Interviewer: The surface the binder covers lies mostly on the helices of an acyl carrier protein from Bacillaceae, and the binder is a nanobody. The target's sequence, which may be one domain of a longer protein, is: MRTEINNIMLQIGFETQDLDDDFSLINDLGIDSTELVELAFQIKDKLNIVLTLEELKALDNLRDLYDLVELKGEDTYAKNK
The nanobody at the outset, numbered straight along its chain rather than by an antibody scheme, is: QVQLQESGGGLVQAGGSLRLSCAASGNLSNLIAMGWYRQAPGKERELVAGILSSGITFYADSVKGRFTISRDNAKNTVYLQMNSLKPEDTAVYYCAVIILVGGDTYDVETYWGQGTQVTVSS

Here is the predicted structure of the unmutated complex.
């Protein structure tokens, strides 16, 4: 999921060299509320994973974002396959 | 390889409590998350509660304030304390462990417990 999430971050306007797993969304990347909304929208649109703004604000860094997306991705892992 | 052993399920009346346990063993290097999922008959599997390796916890809206996930790092065991149980909580509950297997690619493998039945009677 890192590649897909990082592609979304690039579309929002971040640069590849700025995407470090240990970077805080707010303090290191400087993500504002408009960008958080776009991030949540793009993750839902492209990955079909629903994240709330509250959940995004609770994350310490990009690694936590990747890990949450993996955790939520198992929510949609259908036993009906 | 990771092995998961779930315990603590059963039959309980509405308003009651249960505590689920999930003991993990094997190669737990690079563990990134543990969680409890549930699946009721005819429904999709849903995340109930999760805990990241960083310690941050997440809950489904339907269980917030009633369920608490916790982890004993010394025992590699995750618990789900379920209070104020409702008939709609009836499901098979699965513990899962997510392991990072590709650092550069951020590839993961997910290991599942066998499932434990929780039945809440009205």
């Amino acid at each position: 999921m890192r590649t897909e999430i990082n592609n979304i971050m690039l579309q929002i306007g971040f640069e590849t060299q700025d995407l470090d797993d240990d970077f805080s969304l707010i303090n290191d990347l400087g993500i504002d509320s408009t960008e958080l909304v776009e991030l949540a929208f793009q993750i839902k649109d492209k990955l079909n994973i629903v994240l709330t703004l509250e959940e995004l604000k609770a994350l310490d860094n990009l690694r936590d974002l990747y890990d949450l997306v993996e955790l939520k991705g198992e929510d949609t892992y259908a036993k009906n396959k | 390889q990771v092995q998961l052993q779930e315990s603590g399920g059963g039959l309980v009346q509405a308003g009651g409590s249960l505590r689920l346990s999930c003991a993990a063993s094997g190669n737990l290097s690079n563990l990134i998350a543990m969680g409890w999922y549930r699946q009721a008959p005819g429904k999709e599997r849903e995340l109930v509660a999760g805990i990241l390796s960083s310690g941050i916890t997440f809950y489904a809206d339907s269980v917030k304030g009633r369920f608490t996930i916790s982890r004993d790092n010394a025992k590699n065991t995750v618990y789900l304390q379920m209070n104020s149980l409702k008939p709609e909580d009836t499901a098979v509950y699965y513990c899962a462990v997510i392991i990072l297997v590709g650092g550069d690619t951020y590839d993961v493998e997910t290991y599942w417990g066998q499932g434990t039945q929780v039945t809440v009677s009205s």
What does that surface offer?

Designer: Mostly acid, with grease in between. The target's Asp64, Asp67, Glu70, Glu74 and Asp75 bring negative charge, while its Leu59, Leu68 and Leu71 give nonpolar side chains something to rest on. Arg2 and Arg63 add positive charge. In the starting model, the binder's Ile32, Leu52, Phe58 and Ile98 cover much of this, and its Ser54, Tyr106 and Thr110 hydrogen-bond to acidic residues. Nothing here is measured in a lab: the structures are predicted, and each effect is called from the prediction model's own score for the interface.

Interviewer: Round one, with the starting design as the parent. Phe58 sits in CDR2. Would you expect p.Phe58Leu to destabilise the binder–target complex?

Designer: Yes, the complex is likely destabilised. Phe58 lies against the target's Glu55, Leu59 and Leu68. Leu58 keeps Leu68 but trades the other two for Leu71 and Lys72, and the binder's Ile56 picks up Asp64. Perhaps the smaller side chain fills this spot less well. The parent stays.

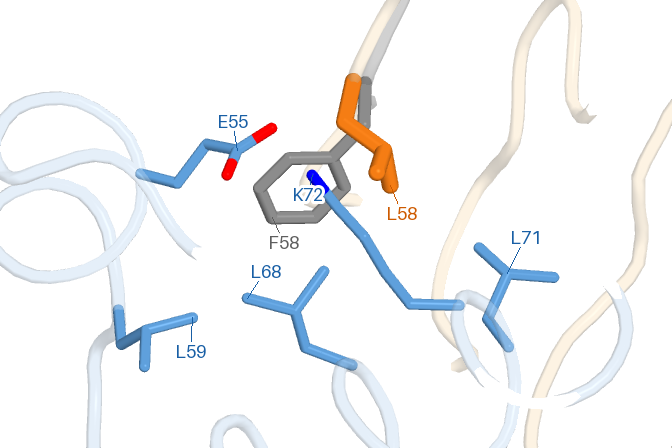
Close-up of p.Phe58Leu, old side chain gray and new one orange, with the target's Glu55, Leu59, Leu68, Leu71 and Lys72 in blue. Only one of the repeated predictions is pictured each time, with dashes for its possible hydrogen bonds; a bond that most other predictions lack is treated as absent in the text.

Interviewer: Round two moves to CDR3. Give me a call on p.Thr110Ile: keep, cut, or indifferent?

Designer: Cut; binding is predicted to worsen by a large margin. Thr110 hydrogen-bonds to the target's Glu74 and rests against it. Ile110 still touches Glu74 but has no hydroxyl to bond with, which probably matters next to an acid. The binder's Arg45 also loses its salt bridge with Glu74, Leu47 loses contact with Asp75, and Phe58 with Leu59. The parent is unchanged.

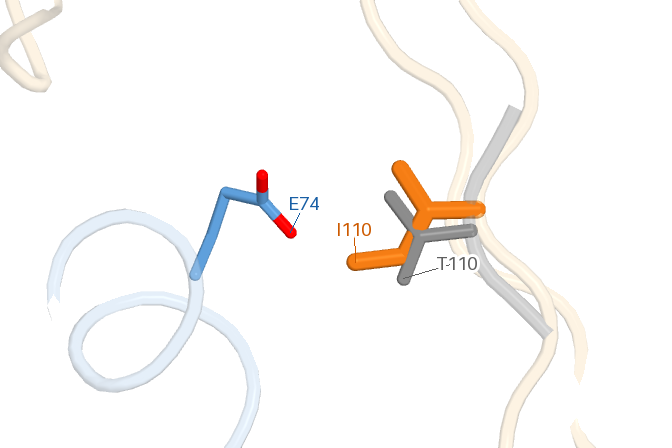
Close-up of p.Thr110Ile beside the target's Glu74.

Interviewer: Round three pairs a CDR2 residue with one in CDR3. How would you describe the impact of p.Ile56Tyr + p.Asp104Gln on binding?

Designer: Negative, most likely. Ile56 touches the target's Leu59; Tyr56 covers more, reaching Ala58, Leu59 and Leu68. At the other site, Asp104's backbone hydrogen bond to Arg2 disappears, and Gln104 makes no steady contact. The binder's Arg45 also loses its salt bridge and hydrogen bond to Glu74. Those losses may outweigh the added aromatic contact, but the pair can't be split into separate effects. Neither change goes forward.

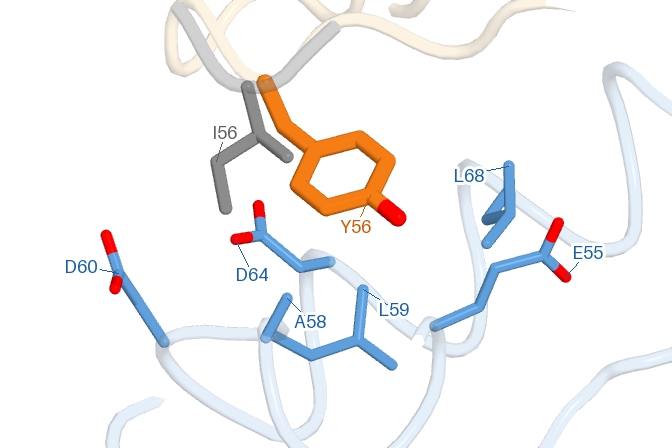
Close-up of p.Ile56Tyr with the target's Glu55, Ala58, Leu59, Asp60, Asp64 and Leu68.

Interviewer: Round four returns to position 58 and adds a CDR3 change. Would you expect p.Phe58Val + p.Val108Thr to destabilise the complex?

Designer: No, the complex is likely stabilised, and both changes carry forward into a new parent. Val58 keeps only Leu68 of Phe58's three target contacts. Val108 merely rests against Glu70, whereas Thr108 also hydrogen-bonds to it. Elsewhere, the binder's Glu44 reaches Thr76, Leu47 reaches Lys72 and Ile56 reaches Asp64. A hydroxyl facing an acid is a plausible source of the gain, but the two changes came together, so neither gets sole credit.

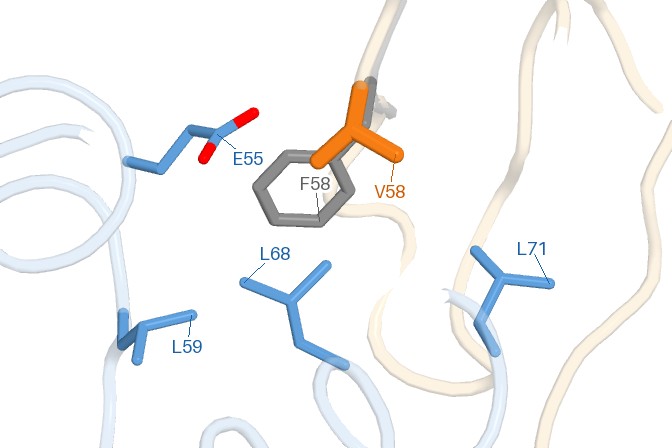
Close-up of p.Phe58Val with the target's Glu55, Leu59, Leu68 and Leu71.

Interviewer: Round five, on that new parent, takes one residue from CDR1 and one from CDR2. Give me a call on p.Gly35Glu + p.Leu52His: keep, cut, or indifferent?

Designer: Cut; binding is expected to worsen severely. Gly35 only grazes the target's Leu71, while Leu52 covers Asp64, Asp67 and Leu68. With both changes, the model can't settle on a reliable placement, so there are no new contacts to read. Swapping glycine for a bulky, charged side chain could well disturb the fit, though the blame can't be divided. The round-four parent stands.

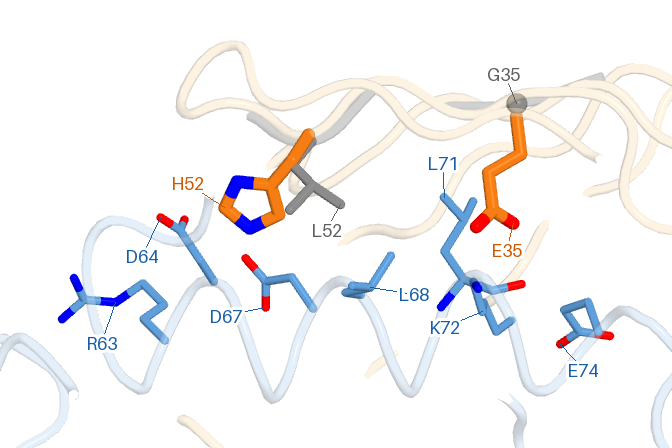
Close-up of p.Gly35Glu + p.Leu52His laid onto the parent's pose, with the target's Arg63, Asp64, Asp67, Leu68, Leu71, Lys72 and Glu74.

Interviewer: Round six concerns another glycine, at the start of CDR2. How would you describe the impact of p.Gly50Glu on binding?

Designer: Strongly negative, most likely. Gly50 makes only slight contact with the target's Leu71, yet replacing it leaves the model unsure where the binder sits. Size is a likely problem, and so is negative charge near such an acidic surface. Without a trustworthy pose, that remains a guess. The parent keeps its glycine.

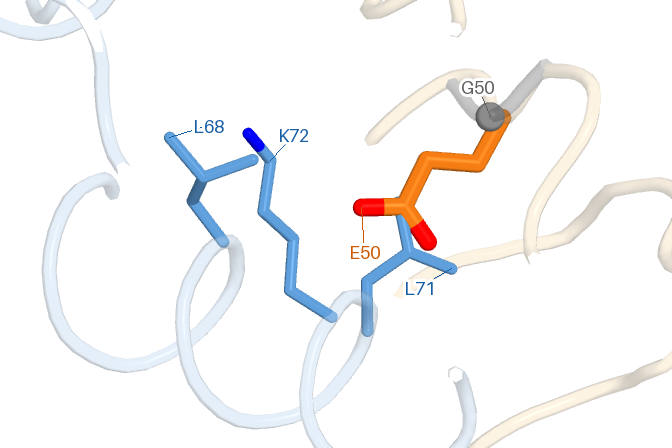
Close-up of p.Gly50Glu laid onto the parent's pose, with the target's Leu68, Leu71 and Lys72.

Interviewer: Round seven goes to CDR3, where a tyrosine sits near both an arginine and an aspartate of the target. Would you expect p.Tyr106Arg to destabilise the complex?

Designer: No, the complex is likely stabilised, and Arg106 joins the parent. Tyr106 touches the target's Arg2 and Tyr66 and hydrogen-bonds to Asp67. Arg106 keeps both neighbours and turns the Asp67 link into a salt bridge. It also brings positive charge close to Arg2 and Arg63, which should cost something. The likeliest reading is that pairing with Asp67 more than pays for that.

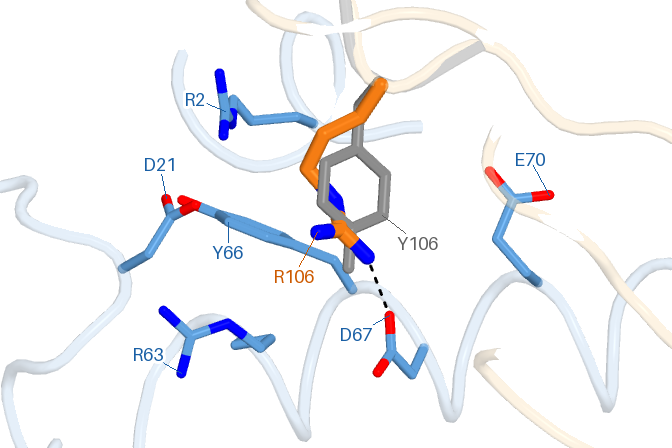
Close-up of p.Tyr106Arg with the target's Arg2, Asp21, Arg63, Tyr66, Asp67 and Glu70.

Interviewer: Round eight, with Arg106 in the parent, alters both CDR3 threonines. Give me a call on p.Thr108Ser + p.Thr110Arg: keep, cut, or indifferent?

Designer: Cut; binding is predicted to worsen. Ser108 keeps the hydrogen bond to the target's Glu70 but loses the packing against it. Arg110 gives up Glu74 for a salt bridge with Asp75, and its side chain hydrogen-bonds to the backbone of Glu70 and Gly73. The binder's Leu47 loses its backbone hydrogen bond to Asp75. The new polar contacts apparently don't repay the losses, but the two changes can't be judged separately. Both threonines stay.

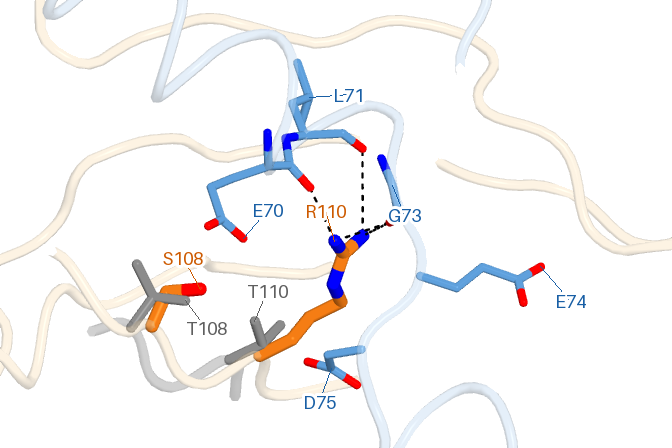
Close-up of p.Thr108Ser + p.Thr110Arg with the target's Glu70, Leu71, Gly73, Glu74 and Asp75.

Interviewer: Round nine is in CDR1. How would you describe the impact of p.Met34Lys on binding?

Designer: Negligible, most likely. Met34 has only a marginal contact with the target's Leu71, and Lys34 is no different. The binder's Val58 loses contact with Glu55, with little apparent consequence. A side chain this far from the target probably has little say in binding. With no gain to bank, the parent keeps Met34.

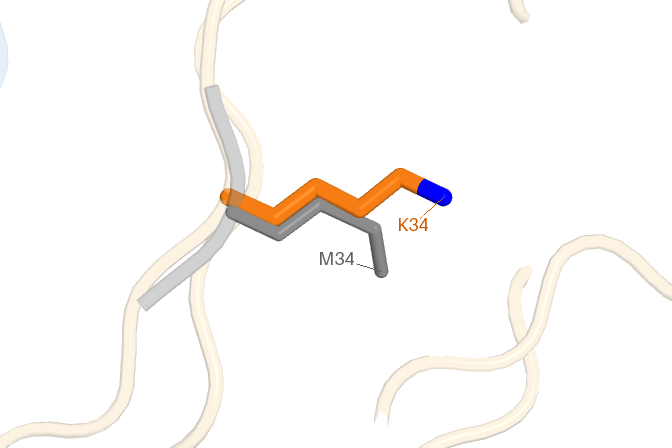
Close-up of p.Met34Lys, where no target residue is near enough to be drawn.

Interviewer: Round ten joins CDR2 and CDR3. Would you expect p.Ser53Arg + p.Gly102Asn to destabilise the complex?

Designer: Yes, the complex is likely destabilised. Ser53 hardly meets the target's Asp67. Arg53 forms a salt bridge with it, but also presses against Arg63, a like charge. Position 102 has no steady target contact before or after. Meanwhile the binder loses Ile32's contact with Asp67, Val58's with Glu55 and Asp104's backbone hydrogen bond to Arg2. Repulsion from Arg63 may contribute, but this round alone doesn't isolate Arg53. The parent stays put.

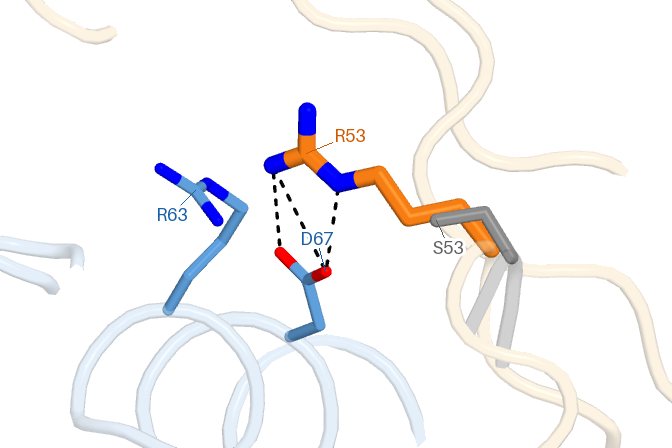
Close-up of p.Ser53Arg with the target's Arg63 and Asp67.

Interviewer: Round eleven tries a neutral side chain at position 50. Give me a call on p.Gly50Asn: keep, cut, or indifferent?

Designer: Cut; binding is expected to worsen sharply. As with glutamate there, the model finds no dependable placement. Asparagine carries no charge, so charge alone can't explain both failures. Bulk is the simpler inference, since glycine has no side chain to accommodate. Gly50 remains in the parent.

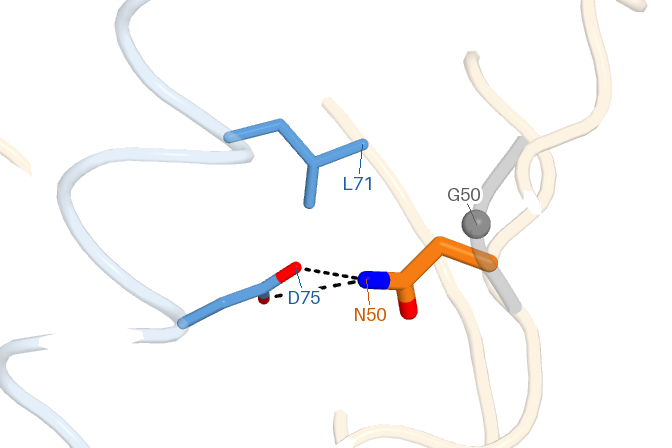
Close-up of p.Gly50Asn with the target's Leu71 and Asp75.

Interviewer: Round twelve changes CDR1 and CDR2 together. How would you describe the impact of p.Ala33Gly + p.Leu52Pro on binding?

Designer: Very negative, most likely. Ala33 rests on the target's Leu71, and Gly33 scarcely reaches it. Leu52 covers Asp64, Asp67 and Leu68; Pro52 touches only Leu71. The binder's Ile56 also loses Leu59 and Asp64, and Leu47 loses its backbone hydrogen bond to Asp75. Lost nonpolar contact is a reasonable explanation, with the share of each change unknown. Both original residues stay in the parent.

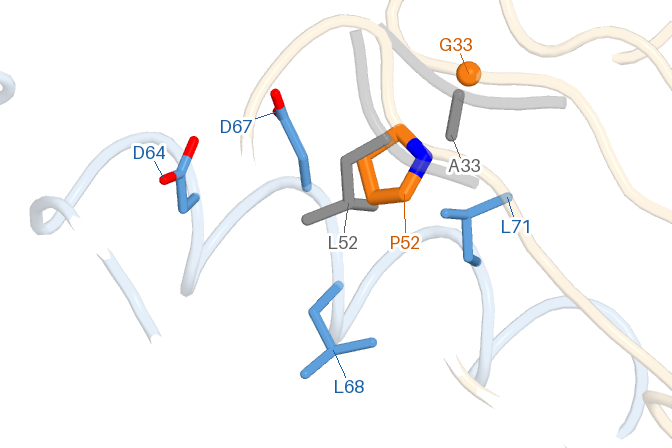
Close-up of p.Ala33Gly + p.Leu52Pro with the target's Asp64, Asp67, Leu68 and Leu71.

Interviewer: Round thirteen puts an aromatic ring in CDR1. Would you expect p.Ile32Tyr to destabilise the complex?

Designer: Yes, the complex is likely destabilised, and badly. Ile32 sits against the target's Asp67 and Glu70; Tyr32 keeps only Asp67. Contacts elsewhere go too: Ile56 with Asp64, and the backbone hydrogen bonds from Leu47 to Asp75 and Asp104 to Arg2. The larger ring may force the binder to shift. The parent retains Ile32.

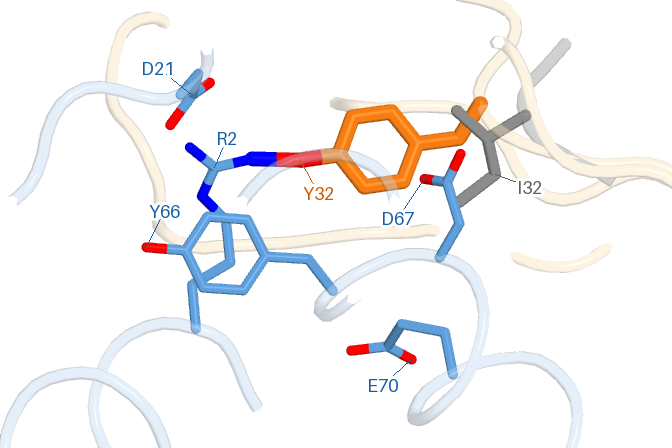
Close-up of p.Ile32Tyr with the target's Arg2, Asp21, Tyr66, Asp67 and Glu70.

Interviewer: Round fourteen swaps a nonpolar CDR3 residue for a smaller, polar one. Give me a call on p.Ile98Thr: keep, cut, or indifferent?

Designer: Cut; binding is predicted to worsen greatly. Ile98 lies over the target's Glu70 and Leu71, and Thr98 holds no steady contact with either. Val58 also loses Glu55. Threonine is smaller and more polar, so it probably makes a poorer partner for Leu71. Ile98 stays.

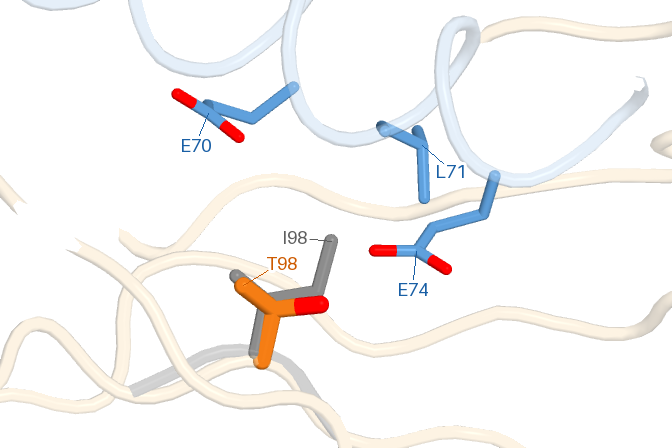
Close-up of p.Ile98Thr with the target's Glu70, Leu71 and Glu74.

Interviewer: Round fifteen combines two changes already seen, though not together. How would you describe the impact of p.Met34Lys + p.Gly102Asn on binding?

Designer: Negligible, most likely. Lys34 still only skims the target's Leu71, and Asn102 has no steady contact, like the glycine before it. Arg106 is no longer listed as crowding Arg2, yet that brings no clear benefit. Two sites with so little contact plausibly have little effect. It also makes Asn102 a less likely culprit in round ten. The parent is unchanged.

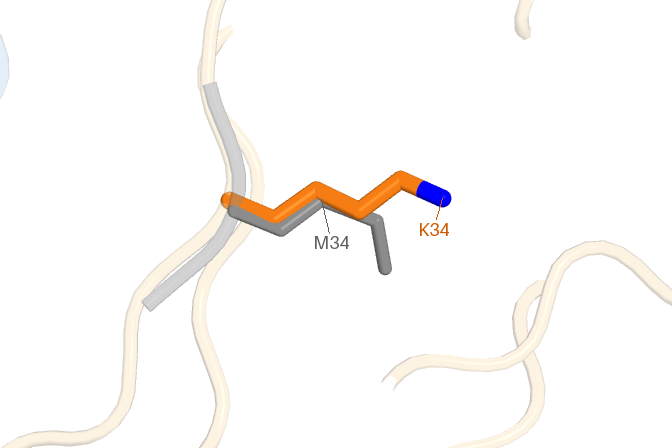
Close-up of p.Met34Lys, again with no target residue near enough to be drawn.

Interviewer: Round sixteen places a positive charge in CDR2, facing the acids. Would you expect p.Ser54Lys to destabilise the complex?

Designer: Yes, the complex is likely destabilised, by a wide margin. Ser54 hydrogen-bonds to the target's Asp64. Lys54 forms salt bridges with Asp60 and Asp64, which looks like an improvement on paper. The only listed loss is Leu52's contact with Leu68. These contacts don't account for so large a drop, so the cause stays open. Ser54 remains in the parent.

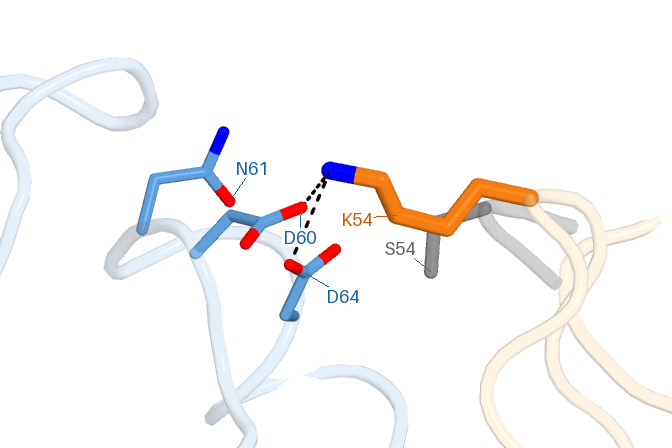
Close-up of p.Ser54Lys with the target's Asp60, Asn61 and Asp64.

Interviewer: Round seventeen tests the same serine with a rigid, nonpolar residue. Give me a call on p.Ser54Pro: keep, cut, or indifferent?

Designer: Cut; binding is expected to worsen, though less drastically than with lysine. Pro54 loses the hydrogen bond to the target's Asp64 and gains no steady contact. Proline's side chain has no polar group to offer that acid, which probably explains at least part of the drop. The parent keeps its serine.

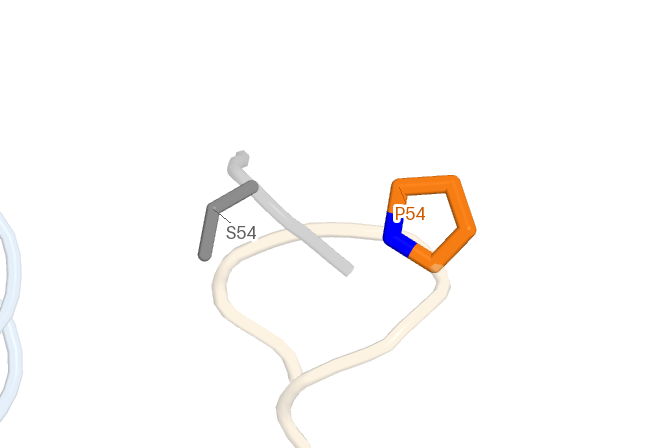
Close-up of p.Ser54Pro with the old binder laid onto the new pose, and no target residue near enough to be drawn.

Interviewer: Round eighteen revisits position 98, alongside position 102. How would you describe the impact of p.Ile98His + p.Gly102Asn on binding?

Designer: Strongly negative, most likely. His98 still touches the target's Leu71, but exchanges Glu70 for Glu74. The binder's Ala33 loses Leu71 and Val58 loses Glu55. Asn102 again makes no steady contact and looked harmless in round fifteen, so suspicion falls on histidine, a more polar side chain than isoleucine. That remains an inference. The parent stays as it is.

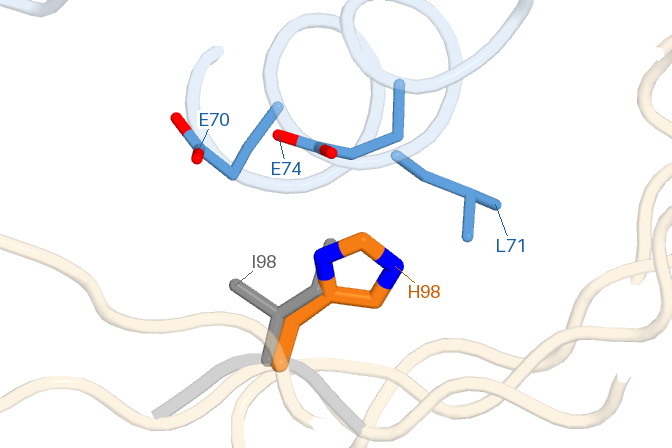
Close-up of p.Ile98His with the target's Glu70, Leu71 and Glu74.

Interviewer: Round nineteen pairs CDR1 with CDR3. Would you expect p.Ile32Phe + p.Thr108Arg to destabilise the complex?

Designer: Yes, the complex is likely destabilised, again heavily. In the parent, Ile32 touches the target's Asp67 and Glu70, and Thr108 both touches and hydrogen-bonds to Glu70. With both replaced, the model gives no placement worth trusting. Two larger side chains may be too much for this spot, but neither can be blamed alone. Neither is carried forward.

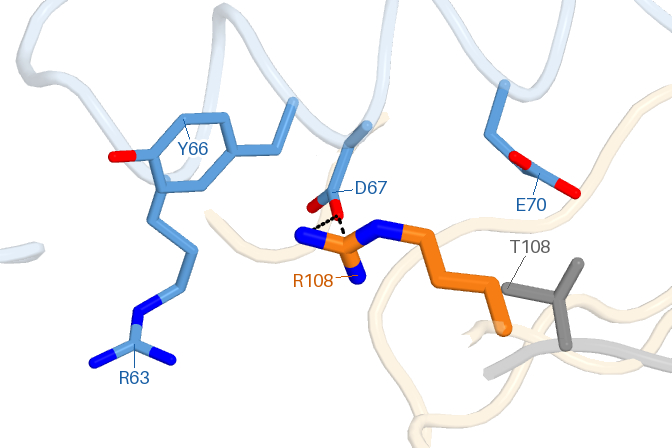
Close-up of p.Thr108Arg with the target's Arg63, Tyr66, Asp67 and Glu70.

Interviewer: So which design finishes as the best, and how does it compare with the start?

Designer: The round-seven parent, carrying p.Phe58Val + p.Tyr106Arg + p.Val108Thr. It is predicted to bind far better than the starting design, with a confidently modelled interface. Its sequence is: QVQLQESGGGLVQAGGSLRLSCAASGNLSNLIAMGWYRQAPGKERELVAGILSSGITVYADSVKGRFTISRDNAKNTVYLQMNSLKPEDTAVYYCAVIILVGGDTRDTETYWGQGTQVTVSS

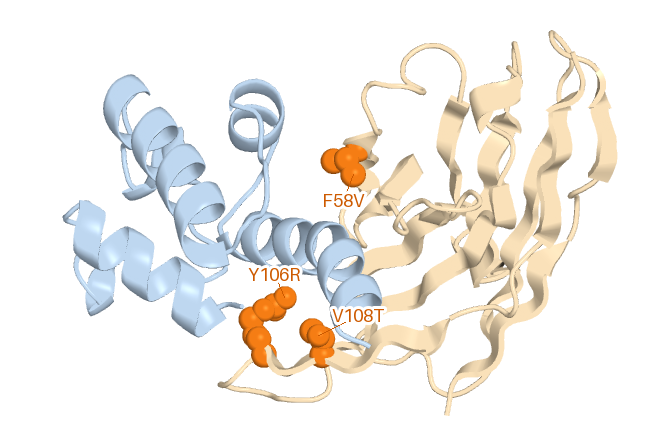
The whole final complex, target pale blue and binder pale orange, with the side chains that differ from the start as orange spheres.

Interviewer: What, then, does this target want from a binder?

Designer: The predictions favor nonpolar side chains of the right shape over the target's leucines and the acids beside them. Ile98 is the clearest case: threonine fails there, and histidine does too, in a pair. Ile32 also looks important, since tyrosine alone is heavily penalised and phenylalanine fares no better in a pair. Leu52 is probably worth keeping, though both of its replacements came with a second change. At position 58, leucine is worse than phenylalanine, while valine is only known to work alongside Thr108.

Facing the acids, they favor small hydroxyl side chains at certain positions: Ser54 toward Asp64, Thr108 toward Glu70 and Thr110 toward Glu74. Thr110 can't be swapped for isoleucine without a large predicted loss, and Ser54 tolerates neither lysine nor proline. The case for Thr108 is softer, because every change there came with another.

Positive charge needs the right address. Arg106, tested alone, is favored where it pairs with Asp67. Lys54 forms salt bridges and still does badly, and arginines at 53 and 110 do poorly in pairs. A new salt bridge is therefore no guarantee, especially if it costs existing contacts or crowds Arg63.

Finally, leave Gly50 alone: both larger residues tried there are strongly disfavored. Position 34 accepts lysine without clear gain or loss, so it is a freer place for changes made for other reasons.